# Reading a series of antibody Fv variants against an EcoEI R C-terminal domain protein

The target was an EcoEI R protein C-terminal domain-containing protein, of which this sequence may be a single domain.

Target sequence: MPFVSRSNEGAIDGVFEQLQEGNAEDFLSDDNPELVAFLNTPIKVSSVSARQFRLMLRRSGLLEQVKAWVAQQDGETQDAFEYSGTFVKDSPMMTAGFQAMGFTTQQIDAFFMAAAQL

The site was mostly helical. It included the target stretches from M56 to L62 and from Q106 to Q117, along with loop residues such as P42, G102 and F103.

The binder was an antibody Fv, starting from: VH: EVQLVESGGGLVQPGGSLKLSCAASGFKFFLYGMNWVRQAPGKGLEWVARILPRFQFLDTYYADSVKDRFTISRDDSKNTAYLQMNNLKTEDTAVYYCARDDDVGRPSFDYWGQGTLVTVSS VL: QTVVTQEPSLTVSPGGTVTLTCGSSTGAVTTGHGANWVQQKPGQAPRGLIGSTSKRFSGTPARFSGSLLGGKAALTLSGVQPEDEAEYYCLLSYGNTGVFGGGTKLTVL

Predicted starting complex, target first:
């Protein structure tokens, strides 16, 4: 039933109930091992909304510390924190901020995965 | 320096209860999951329970051998994890270790405490 | 019920190379099992060596390496030292839970 799309490297990167010409033309049975493995792979998160990010900071007990850190940064960083609608994991601001808070790369990934569910 | 210190072990009769503590220092405790692992005298390691950080919704997981009798918990304000053990049996006799979970997706055990002995005996 | 199997004991000469294996009763071990390797010397608390199949934890000597080999997790010690005499446990993850193997007693002679 499902049709799959594939990356340039050949790995499944999308699953569809209908043929998607030019995108997902490869039909796989529901019990296909490659398809089952893909559907069980955790979704990686690269960005979250400002609401999600601020809620995660608050629930983690970090919101006031992050605000204090941002207040010591340049105006571009302050504006990005205050007015961005989306927070991107790999941006320079996020990289610098998470390093200042002591997060590892793995912990940053988990933080964004959790924030995405808020 | 990462340190984990278990406490609360002791001698208890079958059917009794005991609560273990794991005091953490030297790292940002709220970012890490925690595990309890036990070792019966002369035996190997047995994973017992796991708790995820608050930002992963404090999810808990248990070995089948302790499910419904043991409860893992944490208090991030005290940098401490706990293991509440109820309806204890002689086969629960072991040294109980806590271990830091540095892999947010699967159990992992990078730093260990020195353990606390629990003896369940008539 | 899932069983994780390790060699009960192995012997190696100082300076030698030895490989410990860790198999799953459920089938081939993959990176999804996130194999952990733990060392325990007599009378001491366990010490974490390797997580996520091949990632050395801080302080783990470079002579320890983790891999997948023949459908099992593997811990390879190259240039074994007398202080490596210990029991070695692997843990395989099954989702958010884990199962330890029975341990391998490594004797260095």
């Amino acid at each position: 039933m499902p049709f799959v799309s594939r990356s340039n490297e050949g790995a499944i990167d999308g699953v569809f109930e209908q043929l998607q010409e030019g995108n997902a033309e490869d039909f796989l049975s529901d019990d296909n091992p490659e398809l089952v493995a893909f559907l069980n792979t955790p979704i990686k998160v690269s960005s979250v909304s400002a609401r999600q990010f601020r809620l995660m900071l608050r629930r983690s007990g970090l919101l006031e510390q992050v605000k204090a850190w941002v207040a010591q940064q340049d105006g571009e960083t302050q504006d990005a924190f205050e007015y961005s609608g989306t927070f991107v994991k790999d941006s320079p601001m996020m990289t610098a901020g998470f390093q200042a808070m002591g997060f590892t790369t793995q912990q940053i990934d988990a933080f964004f995965m959790a924030a995405a569910q808020l | 320096e990462v340190q984990l210190v278990e406490s609360g072990g002791g001698l208890v009769q079958p059917g009794g209860s005991l609560k273990l503590s794991c005091a953490a220092s030297g790292f940002k405790f709220f970012l890490y999951g925690m595990n309890w692992v036990r070792q019966a005298p002369g035996k190997g390691l047995e994973w017992v329970a796991r708790i995820l950080p608050r930002f992963q919704f404090l999810d808990t997981y248990y070995a089948d051998s302790v499910k419904d009798r043991f409860t893992i918990s944490r208090d991030d304000s005290k940098n401490t994890a706990y293991l509440q053990m109820n309806n204890l049996k002689t086969e629960d006799t072991a040294v109980y270790y806590c271990a830091r979970d540095d892999d947010v997706g699967r159990p992992s055990f990078d730093y260990w405490g020195q353990g606390t002995l629990v003896t369940v005996s008539s | 019920q899932t069983v994780v199997t390790q060699e009960p004991s192995l012997t190696v000469s100082p300076g030698g190379t030895v490989t410990l294996t860790c198999g799953s009763s459920t089938g081939a071990v993959t990176t999804g099992h996130g194999a952990n390797w733990v060392q325990q010397k007599p009378g001491q608390a366990p010490r974490g060596l390797i997580g996520s199949t091949s990632k050395r934890f801080s302080g783990t000597p470079a002579r320890f390496s983790g891999s997948l080999l023949g459908g099992k997790a593997a811990l390879t010690l190259s240039g074994v030292q007398p202080e490596d005499e210990a029991e070695y446990y692997c843990l395989l993850s099954y989702g958010n839970t884990g199962v330890f193997g029975g341990g391998t007693k490594l004797t260095v002679l």

Residues are numbered sequentially along each chain, not by an antibody scheme. All structures and outcomes here were computed predictions, and none was checked by experiment. Each round made one replacement in the best design so far, called the reference. The starting Fv could not be placed on the target with confidence.

## 1. VH position 30

Replacing F with H at position 30, in CDR-H1, was predicted to be harmful, and F stayed. Histidine is smaller and more polar than phenylalanine, so a loss of hydrophobic surface may have mattered, but neither version had a pose reliable enough to show it.

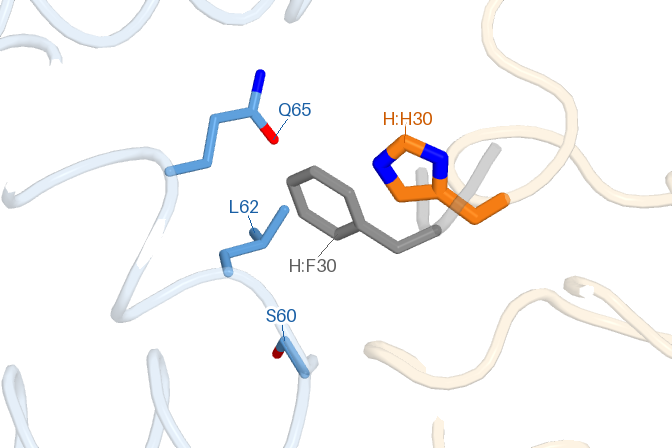
F to H at VH position 30, with the old side chain in gray, the new one in orange, and target S60, L62 and Q65 in blue. Throughout, dashed lines are the polar contacts of just the one model drawn; the discussion ignores those that don't recur across predictions.

## 2. VL position 97

T to Y at position 97, in CDR-L3, scored about level with the reference and was not kept. The threonine's contacts were uncertain, and the tyrosine found no consistent partner on the target, so the added ring apparently had nothing to work with.

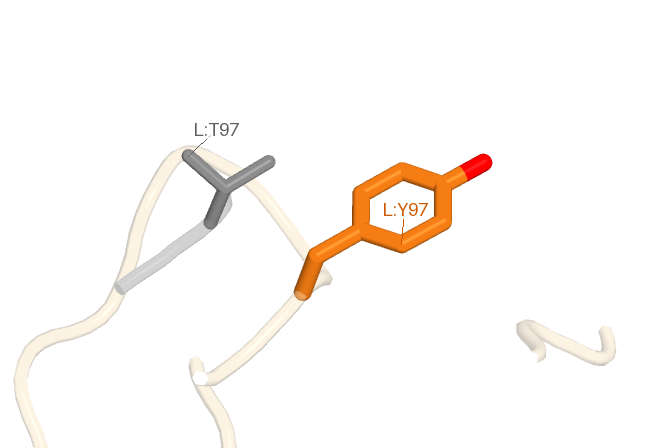
T to Y at VL position 97, with no target residue near enough to draw.

## 3. VH position 31

With L to Q at position 31, in CDR-H1, predicted affinity fell, so L was retained. The replacement traded a branched hydrocarbon for a polar amide, which is more costly to bury. That was only a possible explanation, since both poses were uncertain.

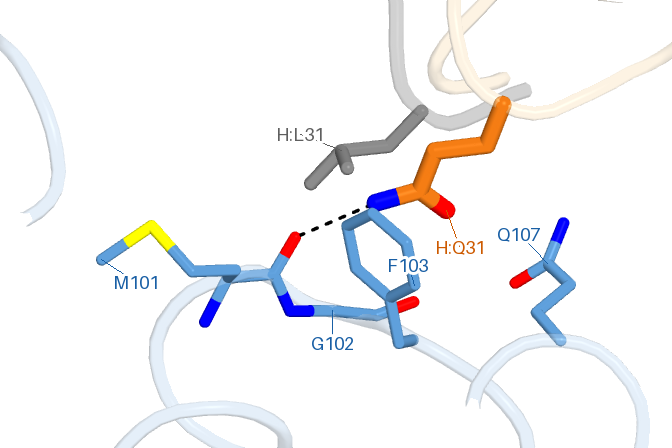
L to Q at VH position 31, shown with target M101, G102, F103 and Q107.

## 4. VH position 54

R to Y at position 54, in CDR-H2, scored below the reference and was dropped. A flexible, charged side chain became a stiff aromatic one that was still bulky. There were no dependable contacts on either side of the comparison to explain the decline.

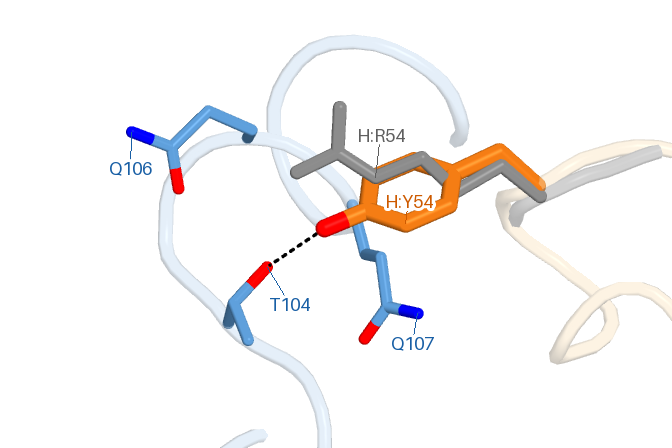
R to Y at VH position 54, with the old binder overlaid on the new pose beside target T104, Q106 and Q107.

## 5. VH position 53

Changing P to A at position 53, in CDR-H2, was predicted to be harmless but offered no gain, and the starting design remained the reference. Alanine allows the backbone more freedom than proline, yet the Fv's placement was unresolved with either residue.

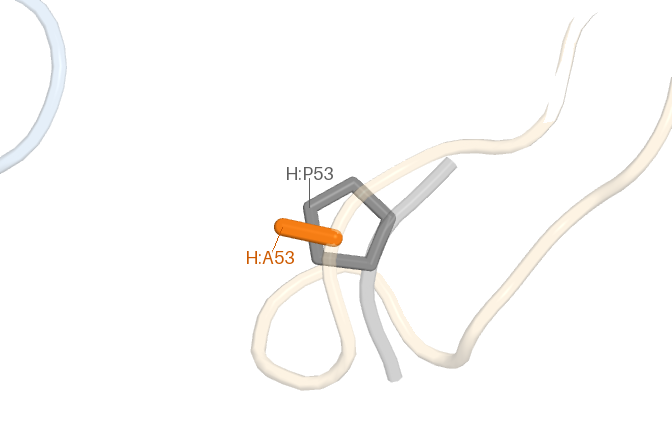
P to A at VH position 53, where no target residue lay within drawing range.

## 6. VH position 104

V to P at position 104, in CDR-H3, made predicted affinity rise sharply, and this variant became the reference. Where the valine version had no trustworthy pose, the proline sat against Q106, Q107 and A110 on a target helix.

Proline restricts the backbone while presenting a compact nonpolar ring. It may have held CDR-H3 in a shape that suited this helix, where the small side chain of target A110 allowed a close approach.

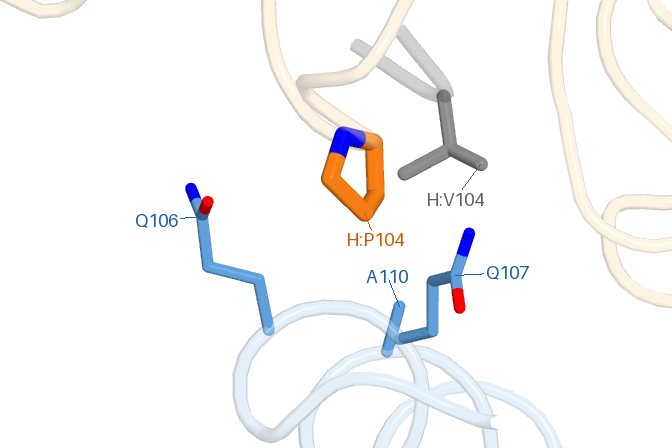
V to P at VH position 104, next to target Q106, Q107 and A110.

## 7. VH position 54

R to S at position 54 was expected to enhance affinity and was carried forward. The arginine had hydrogen-bonded to the backbone of target R59 and rested on target S60, whereas the serine only grazed those two. Elsewhere, VH Y32 gained packing against target Q107.

Giving up a hydrogen bond was therefore compatible with a better prediction. Perhaps serine relieved crowding or removed a positive charge close to target R59. Bulky tyrosine had done poorly here, which was consistent with a preference for small size, although that round used an earlier reference.

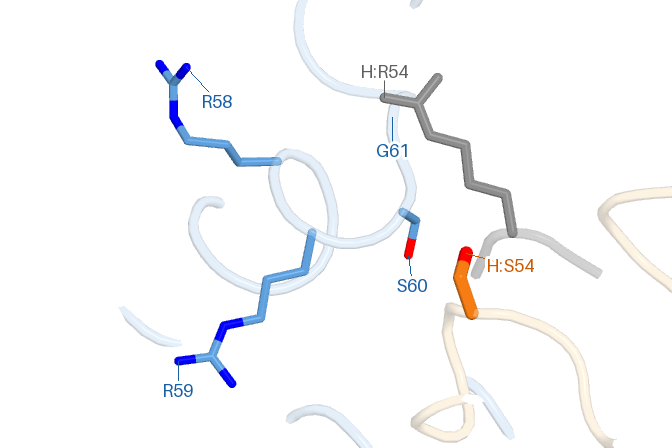
R to S at VH position 54, alongside target R58, R59, S60 and G61.

## 8. VH position 57

After F to Y at position 57, in CDR-H2, predicted affinity was essentially unchanged, and F stayed. The phenylalanine lay against target M56, A114, Q117 and L118. Tyrosine kept those partners, reached target R59 and hydrogen-bonded to the backbone of target A114, while VH Y32 lost its packing on target Q107.

The shared ring probably did the useful work. The new bond may have been offset by the lost contact or by the cost of taking a hydroxyl out of water.

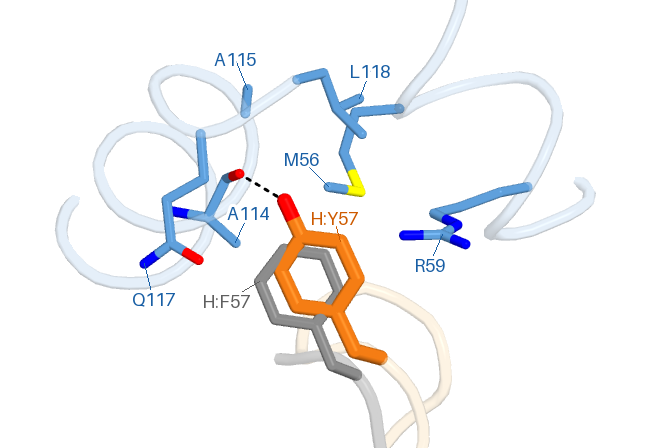
F to Y at VH position 57, among target M56, R59, A114, Q117 and L118.

## 9. VH position 106

Predicted affinity decreased with R to Y at position 106, in CDR-H3, and the reference stood. The arginine had only brushed target P42, and the tyrosine made no lasting contact. Packing between VH Y32 and target Q107 also disappeared, but round 8 had tolerated that loss, so the contacts did not fully explain this result.

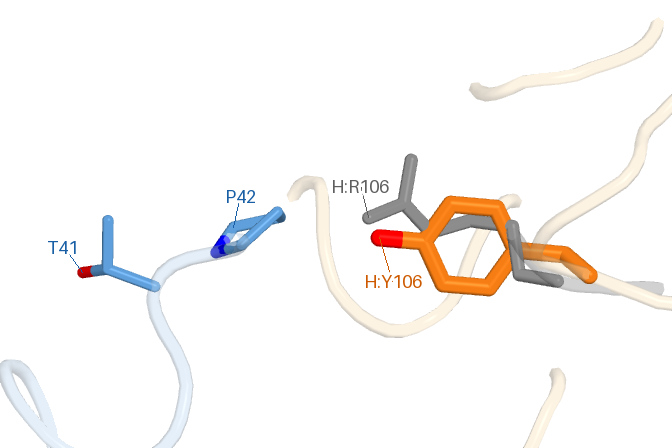
R to Y at VH position 106, shown with target T41 and P42.

## 10. VH position 105

G to F at position 105, in CDR-H3, was predicted to be helpful and entered the reference. Glycine had made no stable contact, while the phenyl ring packed against target P42, D109, A110 and M113.

The likely benefit was the burial of previously unused surface between a target loop and helix. Proline, alanine and methionine all make good nonpolar partners for an aromatic ring.

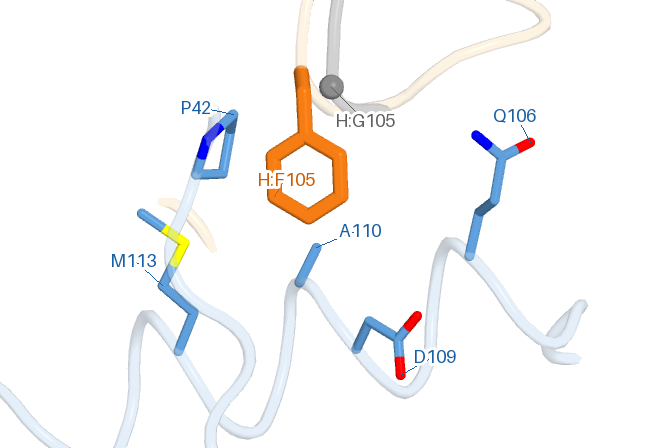
G to F at VH position 105, with target P42, Q106, D109, A110 and M113.

## 11. VH position 56

Q to E at position 56, in CDR-H2, was expected to reduce affinity and was set aside. Both side chains leaned on target A110, but the neighboring VH F57 lost contact with target Q117.

Because glutamine and glutamate are nearly the same shape, charge was the natural suspect. An alanine methyl group offers a carboxylate nothing in return for the water it displaces.

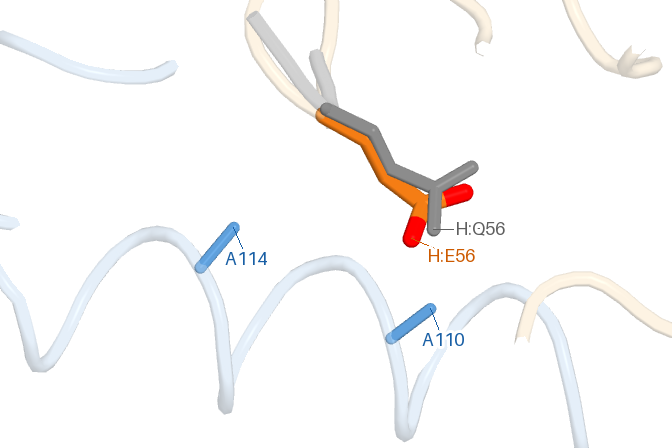
Q to E at VH position 56, near target A110 and A114.

## 12. VH position 32

The variant with Y to L at position 32, in CDR-H1, scored below the reference, so Y remained. By this stage the tyrosine made only glancing contact with target T104 and Q107, and leucine kept a light touch on Q107 alone. So small a difference explained little, though the ring may also have supported the binder's own loops.

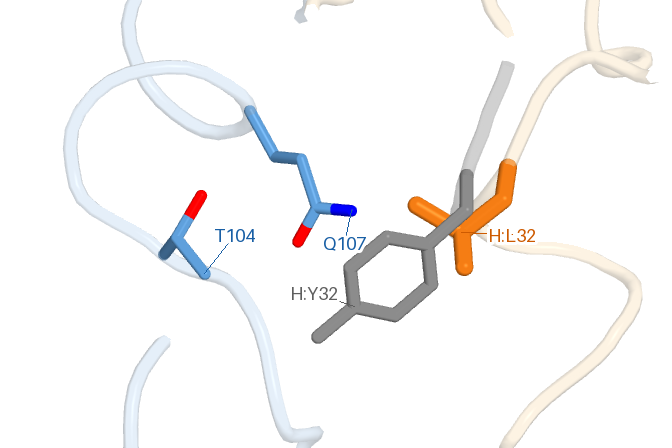
Y to L at VH position 32, beside target T104 and Q107.

## 13. VL position 26

T to V at position 26, in CDR-L1, left predicted affinity about where it was and was not adopted. Threonine had skimmed target P33, and the similarly sized valine had no persistent contact. This peripheral interaction seemed to count for little.

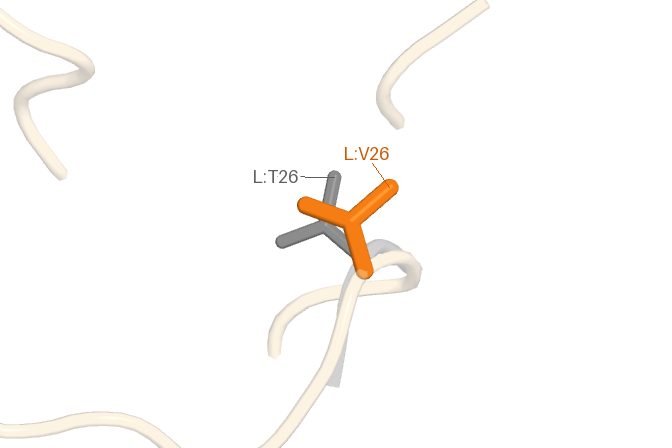
T to V at VL position 26, with no target residue close enough to appear.

## 14. VH position 106

Replacing R with P at position 106 was predicted to be harmful, and R was again retained. The faint contact with target P42 vanished, with nothing in its place.

Tyrosine and proline, two very different residues, had now both done worse here. Arginine's charge or its influence on loop shape may have mattered more than its sparse contacts suggested.

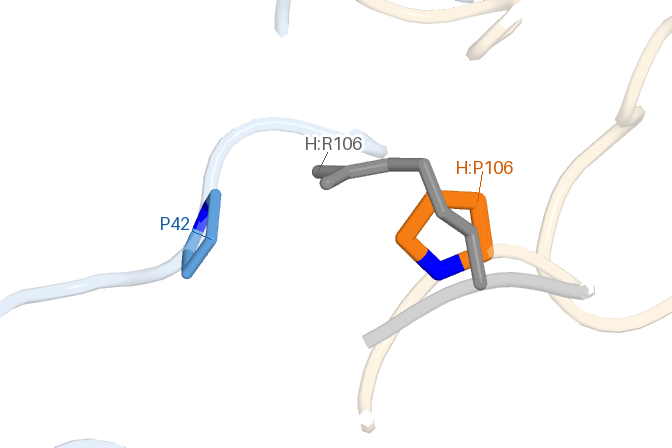
R to P at VH position 106, shown with target P42.

## 15. VH position 28

K to R at position 28, in CDR-H1, scored on a par with the reference, which kept K. Lysine hydrogen-bonded to the backbone of target M101. Arginine bonded to the backbones of target A100 and M101 and also lay against M101 and G102. As in round 8, extra contacts brought no clear advantage, and either long, positively charged donor appeared adequate.

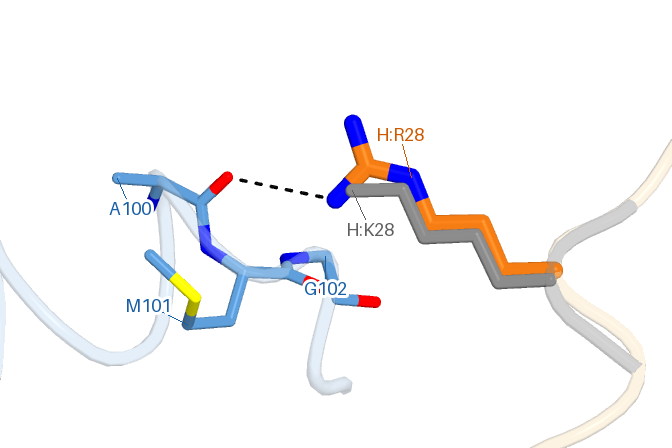
K to R at VH position 28, next to target A100, M101 and G102.

## 16. VH position 104

With P to Y at position 104, predicted affinity fell steeply, and P stayed. The proline had been seated against target Q106 and A110, whereas the tyrosine variant could no longer be positioned reliably.

Tyrosine may have been too large for this close approach. However, the much smaller valine had also left the pose uncertain in the starting design, which suggested that proline's backbone constraint mattered as well.

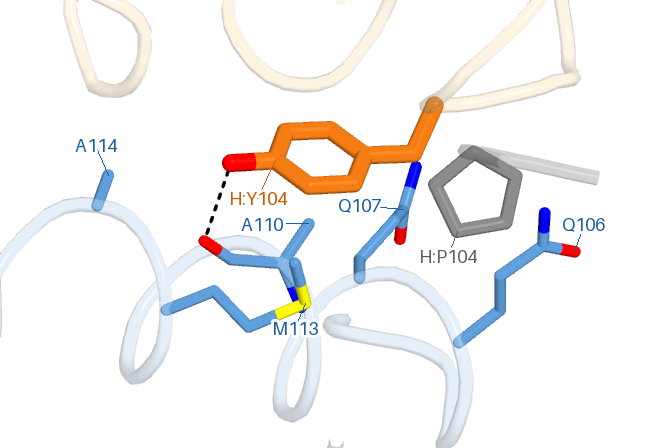
P to Y at VH position 104, with target Q106, Q107, A110, M113 and A114.

## The final design and what the predictions favored

The best design was the reference set in round 10. It carried three VH replacements: R to S at position 54, V to P at position 104 and G to F at position 105. It scored far above the start, and its interface was predicted with moderate confidence.

Final sequence: VH: EVQLVESGGGLVQPGGSLKLSCAASGFKFFLYGMNWVRQAPGKGLEWVARILPSFQFLDTYYADSVKDRFTISRDDSKNTAYLQMNNLKTEDTAVYYCARDDDPFRPSFDYWGQGTLVTVSS VL: QTVVTQEPSLTVSPGGTVTLTCGSSTGAVTTGHGANWVQQKPGQAPRGLIGSTSKRFSGTPARFSGSLLGGKAALTLSGVQPEDEAEYYCLLSYGNTGVFGGGTKLTVL

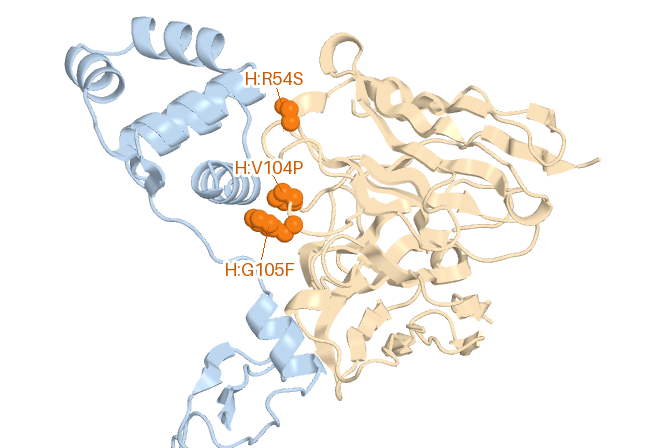
The whole final complex, with the target in pale blue, the binder in pale orange and the side chains that differ from the start as orange spheres.

VH carried most of the modelled interface, with F55, Q56, P104 and F105 converging on target A110. VH F55 also met target F103 and F111, while VH F57 covered target M56, A114, Q117 and L118. In CDR-H1, VH F30 rested on target L62, and VH L31 lay against target G102 and F103 while its backbone hydrogen-bonded to target Q107. VL T30 added packing against target E34. Neither VH F55 nor VL T30 was varied, so their roles were inferred from contacts alone.

For this target, the predictions favored a compact, rigid proline at VH 104 followed by an aromatic ring at VH 105. They also favored hydrophobic side chains at VH 30 and 31, a small residue at VH 54 and a neutral amide at VH 56. Either F or Y served at VH 57, and either K or R at VH 28. They argued against polar replacements at VH 30 and 31, bulk at VH 54 or 104, and a negative charge at VH 56. They also discouraged replacing VH Y32 or R106 merely because those residues made little contact with the target.